# Refining a minibinder against a DUF2971 protein

The target was a DUF2971 domain-containing protein from Eubacteriales, or possibly one domain of it. Its site combined a long, mostly looped segment with one face of a helix.

Target sequence: MKNEKKELYVKIVPEKNEIVCSGLSFDDFICYLPEPIENLINIAIDTCVEVSETNYKKGFPLFEGKAAIKKIAEQESYCFGNFCFVDYCSSEQVDQLTAQEISELLYLGHMFEPLHSPFFPQLQNRFAYLSHDDSWYWKLYAQNIDDFLYILCGRLAKCIELPLPDNTQMIHEQLLYKAREGILIDLNEAVCKNNGIDVRLYTIGEYANMDKILNYLSQIKKEANKTNWIHFRGKEWSIS

Starting binder, 71 residues: LTKKQRVFMLNREANRQIGAVLDKRLMALQDLFGRGGSEAAQNQAVDKRSDQVQEIVDKYKALIEAVRAEN

In silico complex, binder last:
Amino acid sequence: MKNEKKELYVKIVPEKNEIVCSGLSFDDFICYLPEPIENLINIAIDTCVEVSETNYKKGFPLFEGKAAIKKIAEQESYCFGNFCFVDYCSSEQVDQLTAQEISELLYLGHMFEPLHSPFFPQLQNRFAYLSHDDSWYWKLYAQNIDDFLYILCGRLAKCIELPLPDNTQMIHEQLLYKAREGILIDLNEAVCKNNGIDVRLYTIGEYANMDKILNYLSQIKKEANKTNWIHFRGKEWSIS
Amino acid sequence: LTKKQRVFMLNREANRQIGAVLDKRLMALQDLFGRGGSEAAQNQAVDKRSDQVQEIVDKYKALIEAVRAEN
């Protein structure tokens, strides 16, 4: 059975289209998107790509189509260096990248921060996915933050073995509001009810390193700014 | 060394060399940004590094295929 993390940390900075997350894998990212990613450019400088099986353009490895992306997800990023990708729609978009765009892609994959923007009009990318080789956390730039919230809800539903909510917009708005301050969701503390499950949500602020959260988990929970419950009741979720 | 180990080591070395080329490409761009380098100079630097990456890829594809083809 896959070793899934039960402690999820999320901080969202909507003004930067930025999500910092721990506890979600690359497989979670591709698995729970409502609109799938078709193609990826690997922009990581320190990576372990299978060169005999991979096409390159403009000096970047390309992973085109669902089969190629599924293989990446199956290999898990921890085994193969940094996991940094930008998506695109067609190979012509990559062919037409300018020197400036190529340089900014390299900057993004090296610095884990955009030089100007994580979004490249030539690629029409929806995401920039930036993960370190030990995957203590990943940074996601998303044109639409709701796409990440679908991923988060999909992972929560999977972990608690309950259906996705029908009240998606309301729960997305509530999760976003909470995640602005940095939240911890501990699925090890799930409480079974007659008709659902309750999970604690802790507002803990900004953390750059998941090991600090895990090493001091009891104290961080005790000193949390706020605590709430996520109530999972079939296809209707609520936060109180 | 086994075939599998030799392929792994060849692939790891290819990625190391490609990473070094990409790192030099970033450093060259940072330098050009600092002094306002021309678009032509930027294009030439990108083309040179892209060619270098492709040469490494082609070389290591051939080496890996040769290892896999041994009896």
């Amino acid at each position: 059975m896959k070793n899934e993390k039960k402690e999820l940390y999320v901080k969202i900075v909507p003004e930067k289209n930025e999500i910092v997350c721990s506890g979600l894998s690359f497989d979670d990212f591709i698995c729970y998107l409502p609109e799938p990613i078709e193609n990826l450019i690997n922009i990581a400088i320190d990576t372990c790509v299978e060169v005999s099986e991979t096409n390159y353009k403009k000096g970047f490895p390309l992973f085109e189509g669902k089969a190629a992306i599924k293989k990446i997800a199956e290999q898990e990023s921890y085994c193969f260096g940094n996991f940094c990708f930008v998506d695109y729609c067609s190979s012509e978009q990559v062919d037409q990248l300018t020197a400036q765009e190529i340089s900014e892609l390299l900057y993004l994959g090296h610095m884990f921060e955009p030089l100007h923007s994580p979004f490249f009009p030539q690629l029409q990318n929806r995401f920039a996915y930036l993960s370190h080789d030990d995957s203590w956390y990943w940074k996601l730039y998303a044109q639409n933050i709701d796409d990440f919230l679908y991923i988060l809800c999909g992972r929560l539903a999977k972990c608690i073995e309950l259906p996705l909510p029908d009240n998606t917009q309301m729960i997305h708005e509530q999760l976003l509001y909470k995640a602005r301050e940095g939240i911890l969701i501990d699925l090890n503390e799930a409480v079974c009810k007659n008709n659902g499950i309750d999970v604690r949500l802790y507002t803990i602020g900004e953390y750059a390193n998941m090991d600090k959260i895990l090493n001091y988990l009891s104290q961080i929970k005790k000193e949390a700014n706020k605590t709430n419950w996520i109530h999972f009741r079939g296809k209707e979720w609520s936060i109180s | 060394l086994t075939k599998k180990q030799r392929v792994f080591m060849l692939n790891r070395e290819a990625n190391r060399q490609i990473g070094a080329v990409l790192d030099k490409r970033l450093m060259a761009l940072q330098d050009l940004f600092g002094r306002g380098g021309s678009e032509a100079a930027q294009n030439q630097a990108v083309d040179k590094r892209s060619d270098q990456v492709q040469e490494i890829v082609d070389k290591y594809k051939a080496l890996i295929e040769a290892v896999r083809a041994e009896n």

The binder laid two helices across target Ile45 to Gly59 and the target helix spanning Ala99 to His110. All structures and binding effects described here came from computation rather than experiment. Each mutant was made from the running best, initially the starting binder, and compared with it. Edited residues always belong to the binder, and their contact partners to the target.

## 1. F33L+V57K

Phe33, in the first helix, rested on target Gln100, and Val57, in the second, on target Tyr56. The modelled interface deteriorated. Lys57 added contact with target Val51 and a hydrogen bond to the Thr54 backbone, but Leu33 only grazed Gln100 and Ser103. A looser hold on the target helix may have outweighed the gain.

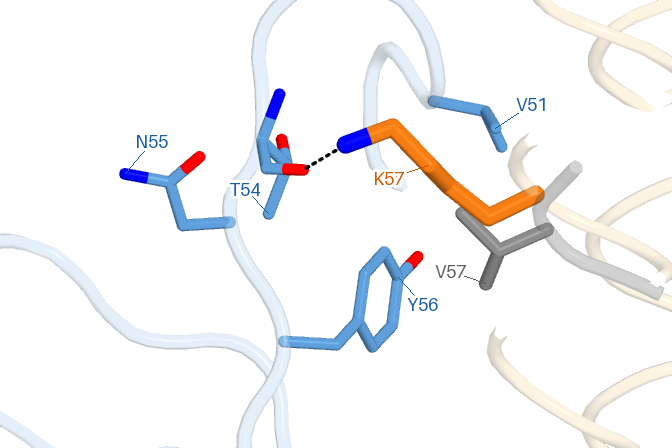
V57K beside target Val51, Thr54 and Tyr56, with the old side chain gray, the new one orange and target residues blue. Throughout, dashed lines are the polar contacts of just the one model drawn; the discussion ignores those that don't recur across predictions.

## 2. Q42L+Y60F

In the second helix, Gln42 brushed target Ala99 and Tyr60 brushed target Val51. Computed binding stayed about level. Neither replacement made lasting contact, suggesting that these peripheral positions contributed little.

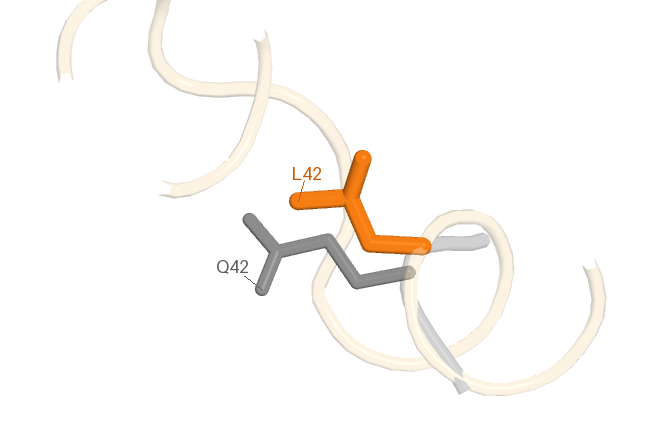
Q42L, with the old binder overlaid on the new pose and no target residue close enough to draw.

## 3. L1M+R25M+V57K

Terminal Leu1 had no regular partner. Arg25, in the first helix, hydrogen-bonded to the target Lys58 backbone and lay against Leu106, while Val57 touched Tyr56. The mutant was predicted to bind far more weakly. It could not be placed reliably on the target, leaving no contacts to explain the drop.

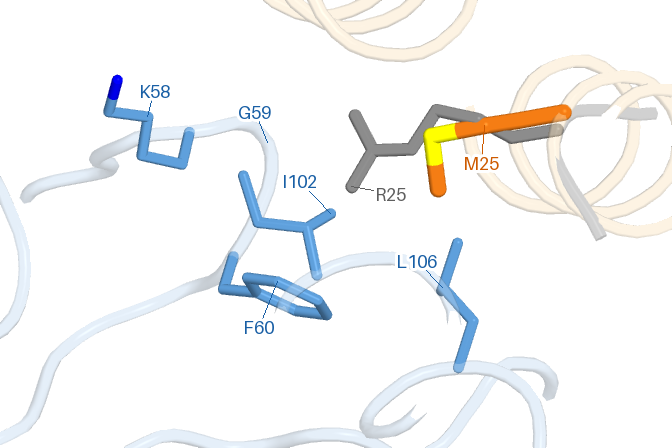
R25M overlaid on the earlier pose, near target Lys58, Ile102 and Leu106.

## 4. N11K+N15M

Both asparagines sat in the first helix. Asn11 hydrogen-bonded to the backbone of target Val49 and Val51, and Asn15 to that of Val49. Computed binding went down sharply, and no dependable pose emerged. Short amides can both donate and accept hydrogen bonds along an exposed backbone, which lysine and methionine probably could not reproduce.

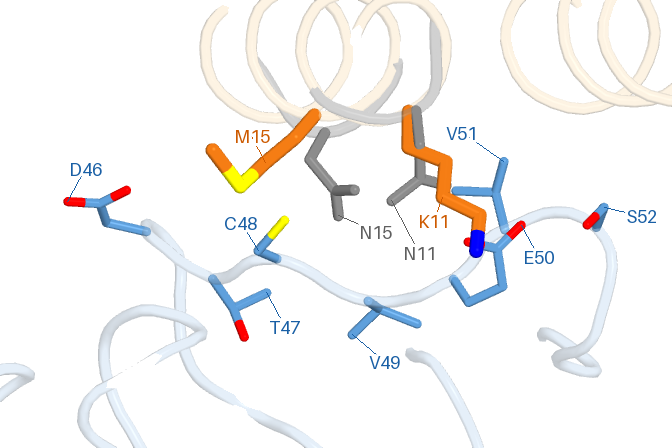
N11K+N15M overlaid on the earlier pose, along target Asp46 to Ser52.

## 5. F33K+Q42I+K61L

Phe33 contacted target Gln100, Gln42 skimmed Ala99, and Lys61, in the second helix, leaned on Ser52. These edits were predicted to weaken binding greatly. The binder's placement became uncertain, so the cause was unclear, although contacts at both ends of the site had been altered.

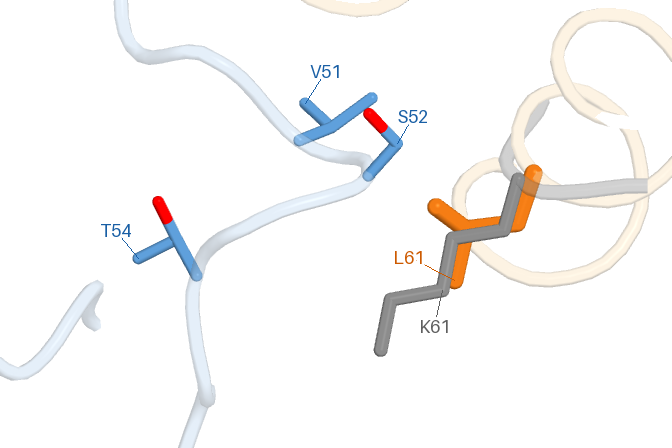
K61L overlaid on the earlier pose, near target Val51, Ser52 and Thr54.

## 6. N15P+K61Y

Asn15 lay against target Thr47 and Cys48 and bonded to the Val49 backbone, while Lys61 touched Ser52. The mutant was expected to be a much weaker binder and had no convincing pose. Proline removes the side-chain amide and tends to kink helices, making it a plausible culprit, though Tyr61 may have contributed.

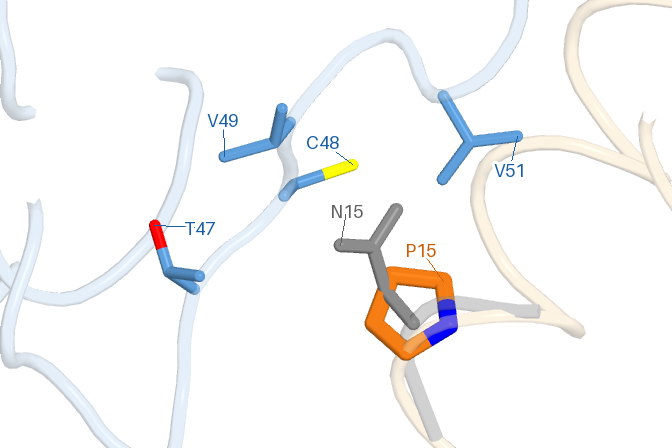
N15P overlaid on the earlier pose, beside target Thr47, Cys48 and Val49.

## 7. G19N+R25M

Gly19, in the first helix, scarcely reached target Ile45. Arg25 bridged the target Lys58 backbone and Leu106. The modelled interface improved greatly, and this mutant became the running best.

Asn19 nestled against target Ile45 and hydrogen-bonded to its backbone. Met25 gave up the Lys58 bond but stayed on Leu106, while binder Leu22 gained contact with target Gly59 and Phe60. Putting an amide where glycine had no side chain plausibly helped. R25M had also been in mutant 3, so it was no guarantee of a gain.

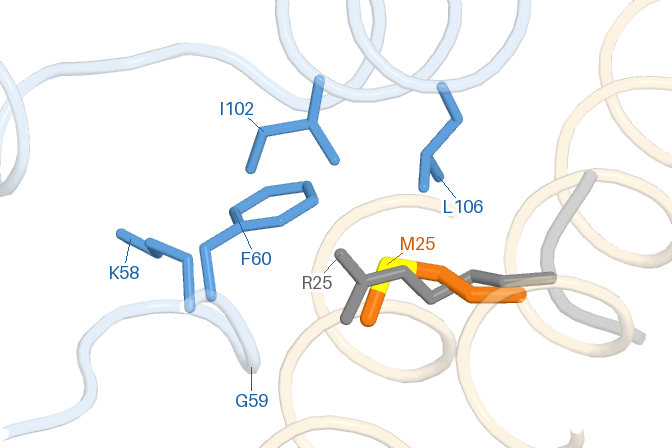
R25M among target Lys58, Phe60, Ile102 and Leu106.

## 8. F33L+Q42N

Phe33 now covered target Gln100 and Ser103, and Gln42 remained at the edge of Ala99. Computed binding went down. Asn42 stayed marginal, while Leu33 touched target Tyr107 in place of the earlier partners. As in mutant 1, leucine seemed a poor substitute for the ring.

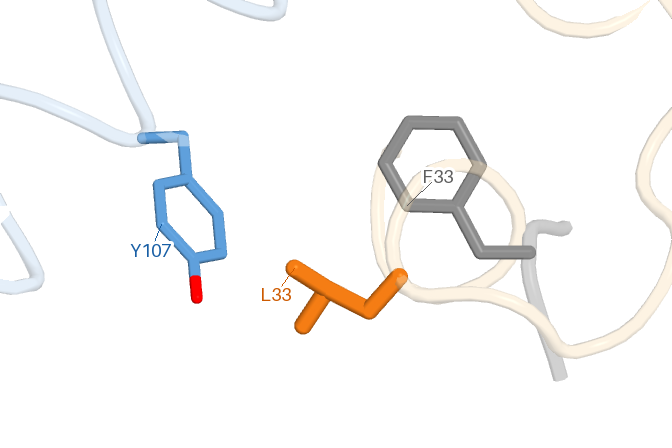
F33L near target Tyr107, with the old binder overlaid on the new pose.

## 9. M25N+L29M+F33T

Along the first helix, Met25 touched target Leu106, Leu29 touched Ser103, and Phe33 touched Gln100 and Ser103. Predicted binding was essentially unchanged. Asn25 nearly lost target Leu106, but Met29 reached it, and Thr33 hydrogen-bonded to Ser103. These new contacts may have compensated for the lost hydrophobic bulk.

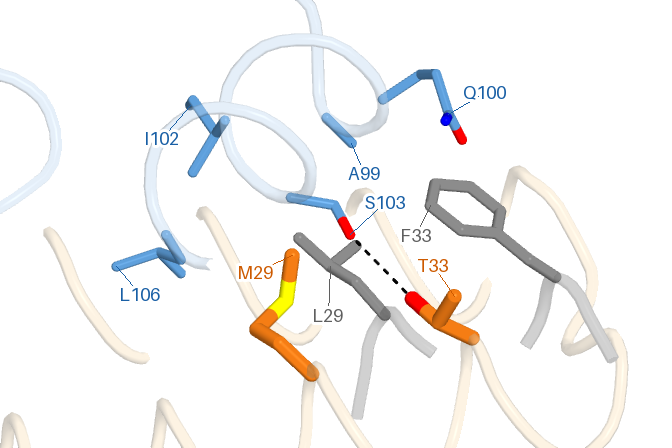
L29M+F33T facing target Gln100, Ser103 and Leu106.

## 10. I18E+M25F+F33Y

Ile18, in the first helix, sat against target Tyr56, with Met25 on Leu106 and Phe33 on Gln100 and Ser103. The mutant was predicted to bind more weakly. Glu18 hydrogen-bonded to target Tyr56 and Phe25 kept Leu106, but Tyr33 made only glancing contact with Ser103. That loss, or the cost of partly burying a charge at position 18, could account for the result.

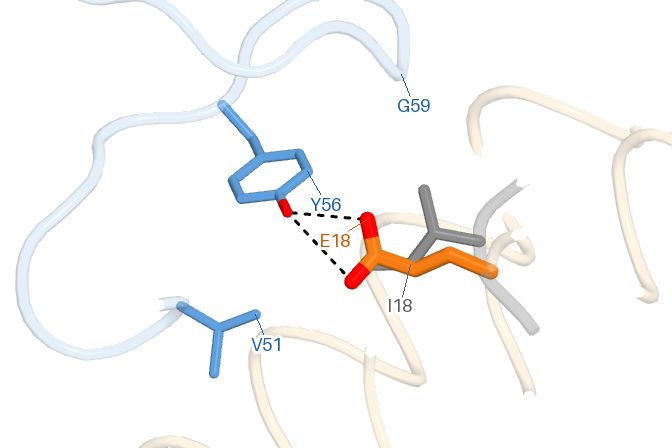
I18E near target Val51, Tyr56 and Gly59.

## 11. F8R+V46I

Phe8, early in the first helix, brushed target Cys48. Val46, in the second, fitted against Ala99 and Ile102. The modelled interface was about as good as before. Arg8 reached target Tyr78 and Ile46 kept valine's partners, so this hydrophobic spot apparently had room for an extra carbon.

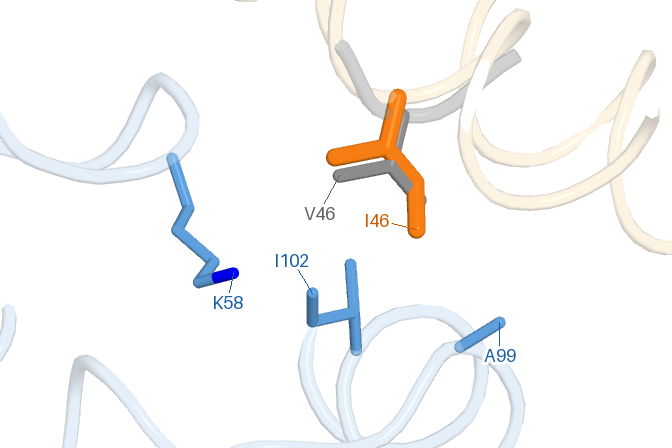
V46I beside target Lys58, Ala99 and Ile102.

## 12. L26M+S50H

Leu26, in the first helix, contacted target Ser103 and Leu106. Ser50, in the second, touched target Lys58 and bonded to the Gly59 backbone. Computed binding hardly moved. Met26 traded target Ser103 for His110, and His50 kept serine's contacts while extending to target Tyr56 and Lys57. Touching more residues evidently did not ensure a better fit.

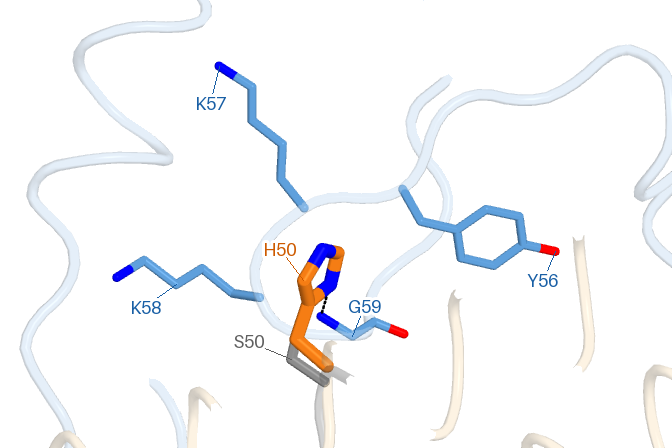
S50H alongside target Tyr56, Lys57, Lys58 and Gly59.

## 13. L22Q+D23W+V57K

Midway along the first helix, Leu22 lay against target Gly59, Phe60 and Leu106, and Asp23 just reached His110. Val57 rested on target Tyr56. The edits were predicted to strengthen binding, making this mutant the running best.

Gln22 hydrogen-bonded to target His110 and the backbone of Ala44 and Gly59, while retaining Leu106. Trp23 covered target His110 and Met111 and bonded to the histidine, as did binder Asn19. Lys57 again reached target Val51 and the Thr54 backbone. Since V57K had accompanied earlier losses, the network around His110 was the likelier source of the gain, though no edit was isolated.

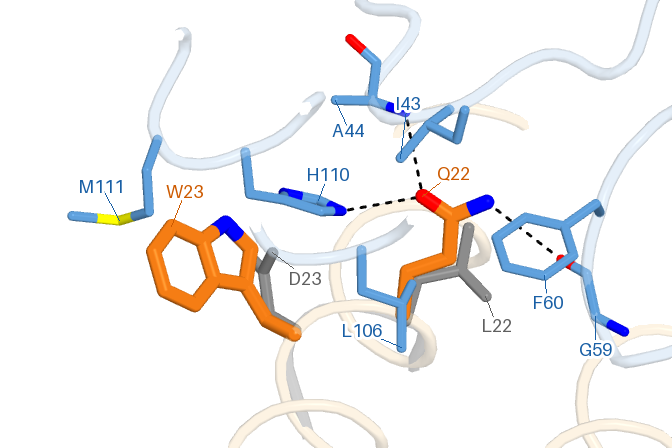
L22Q+D23W among target Ala44, Gly59, Leu106, His110 and Met111.

## 14. Q22Y+N43L

Gln22 linked target Ala44, Gly59 and His110, whereas Asn43, in the second helix, only skirted Ala99. The modelled interface deteriorated severely. Leu43 remained peripheral. Tyr22 kept the bond to target Gly59 but lost those to Ala44 and His110, and binder Trp23 slipped off target Met111. The bulky ring probably disrupted the polar network.

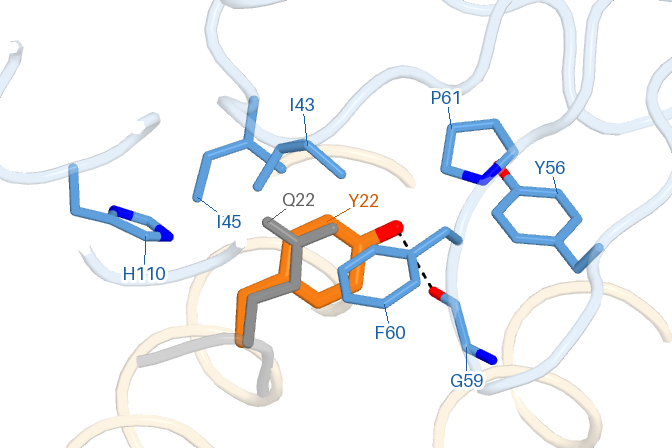
Q22Y near target Ile45, Gly59, Phe60 and His110.

## 15. R12Y+F33G+K57F

Arg12, in the first helix, grazed target Cys48, and Phe33 covered Gln100 and Ser103. Binder Lys57 touched target Val51 and Tyr56 and bonded to the Thr54 backbone. This mutant was expected to be a far weaker binder. Tyr12 and Gly33 had no stable partners, and Phe57 kept lysine's neighbours without the hydrogen bond. Glycine was a likely contributor, since it removes a contact and destabilizes helices.

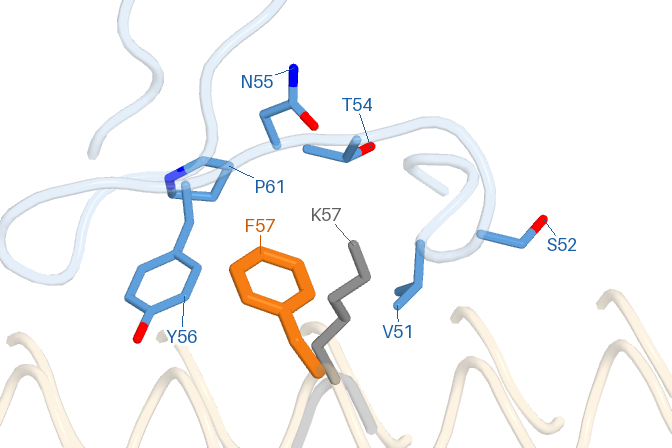
K57F beside target Val51, Thr54 and Tyr56.

## 16. N11W+Q22Y+K61N

Asn11 hydrogen-bonded to target Glu50 and the Val51 backbone, Gln22 to Ala44, Gly59 and His110, and Lys61 touched Ser52. Computed binding fell steeply. Asn61 gained a bond to the target Ser52 backbone, but Trp11 merely leaned on Glu50. Tyr22 spread over a broad surface yet again lacked the bonds to target Ala44 and His110. Aromatic bulk seemed unable to replace well-placed amides.

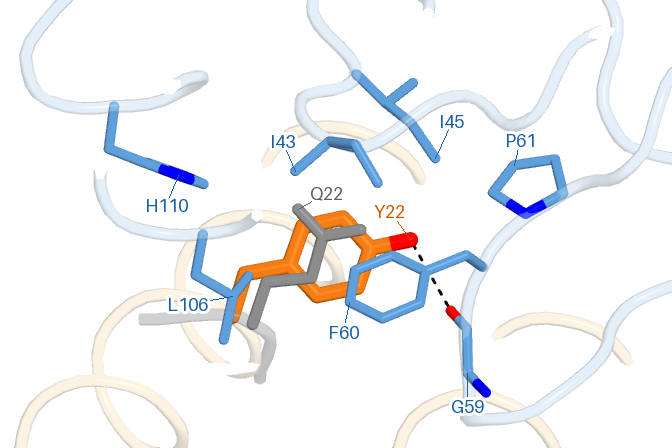
Q22Y among target Ile43, Ile45, Phe60, Leu106 and His110.

## 17. V46A+R68Q

Val46 sat on target Ala99 and Ile102, and Arg68, late in the second helix, formed a salt bridge with Glu50. The mutant was predicted to bind more weakly. Ala46 barely reached its partners, and neutral Gln68 lost the target altogether. Either the hydrophobic gap or the missing charge pair could have been responsible.

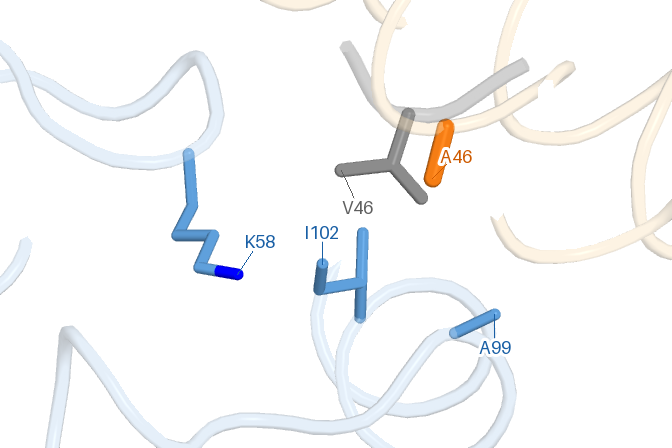
V46A near target Lys58, Ala99 and Ile102.

## 18. N15Q+K57A+Y60W

Asn15 bonded to the backbone of target Thr47 and Val49. Binder Lys57 contacted target Val51, Thr54 and Tyr56, and Tyr60 brushed Val51. Predicted binding held roughly steady. Gln15 preserved the backbone bonds, Ala57 kept only target Tyr56, and Trp60 stayed marginal. The amide at position 15 appeared to matter more than its length, and lysine's bond to Thr54 looked dispensable.

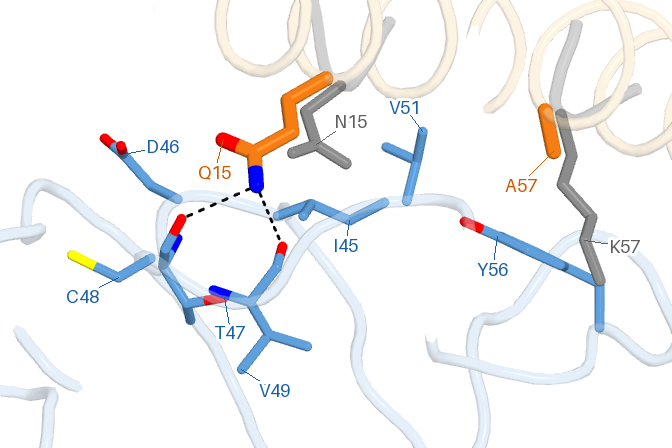
N15Q+K57A near target Thr47, Val49, Val51 and Tyr56.

## What the target wants from a binder

The overall best was mutant 13, carrying G19N+L22Q+D23W+R25M+V57K. It was predicted to bind much more tightly than the starting binder, with a confidently modelled interface.

Final sequence: LTKKQRVFMLNREANRQINAVQWKMLMALQDLFGRGGSEAAQNQAVDKRSDQVQEIKDKYKALIEAVRAEN

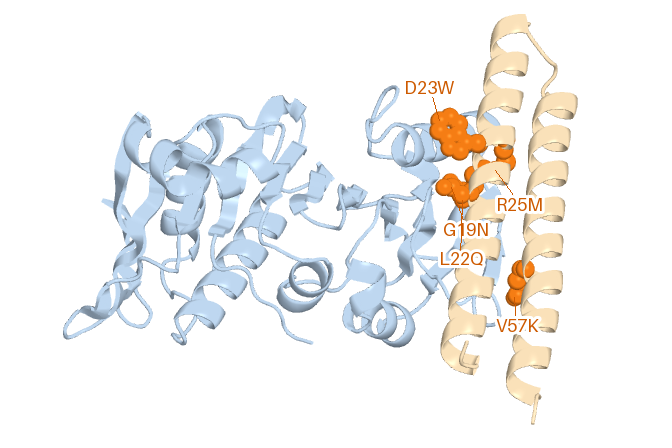
The final complex, with the target pale blue, the binder pale orange and side chains changed from the start as orange spheres.

Because edits always came in groups, individual preferences remained inferences. The predictions favored amides along the first helix: Asn11 and Asn15 (or Gln15) against the backbone of target Thr47 to Val51, and Asn19 and Gln22 between target Ala44, Gly59 and His110. Beside them, Trp23 supplied a broad ring over target His110 and Met111.

On the target helix, they favored hydrophobic cover from binder Met25, Leu26, Leu29 and Phe33, with valine or isoleucine at position 46. Binder Ile18 and Val53 covered target Tyr56, and Arg68 paired with target Glu50. Binder positions 8, 42, 50 and 60 looked tolerant, and position 57 accepted alanine.

The predictions argued against tyrosine at binder position 22, proline at 15, and trading the amides at 11 and 15 for side chains that cannot make their backbone bonds. Every mutant replacing Lys61 also fared badly, as did all replacing Phe33 except the one with Thr33 and Met29. Overall, the models rewarded precise hydrogen bonds to the target's loops alongside snug hydrophobic contact with its helix.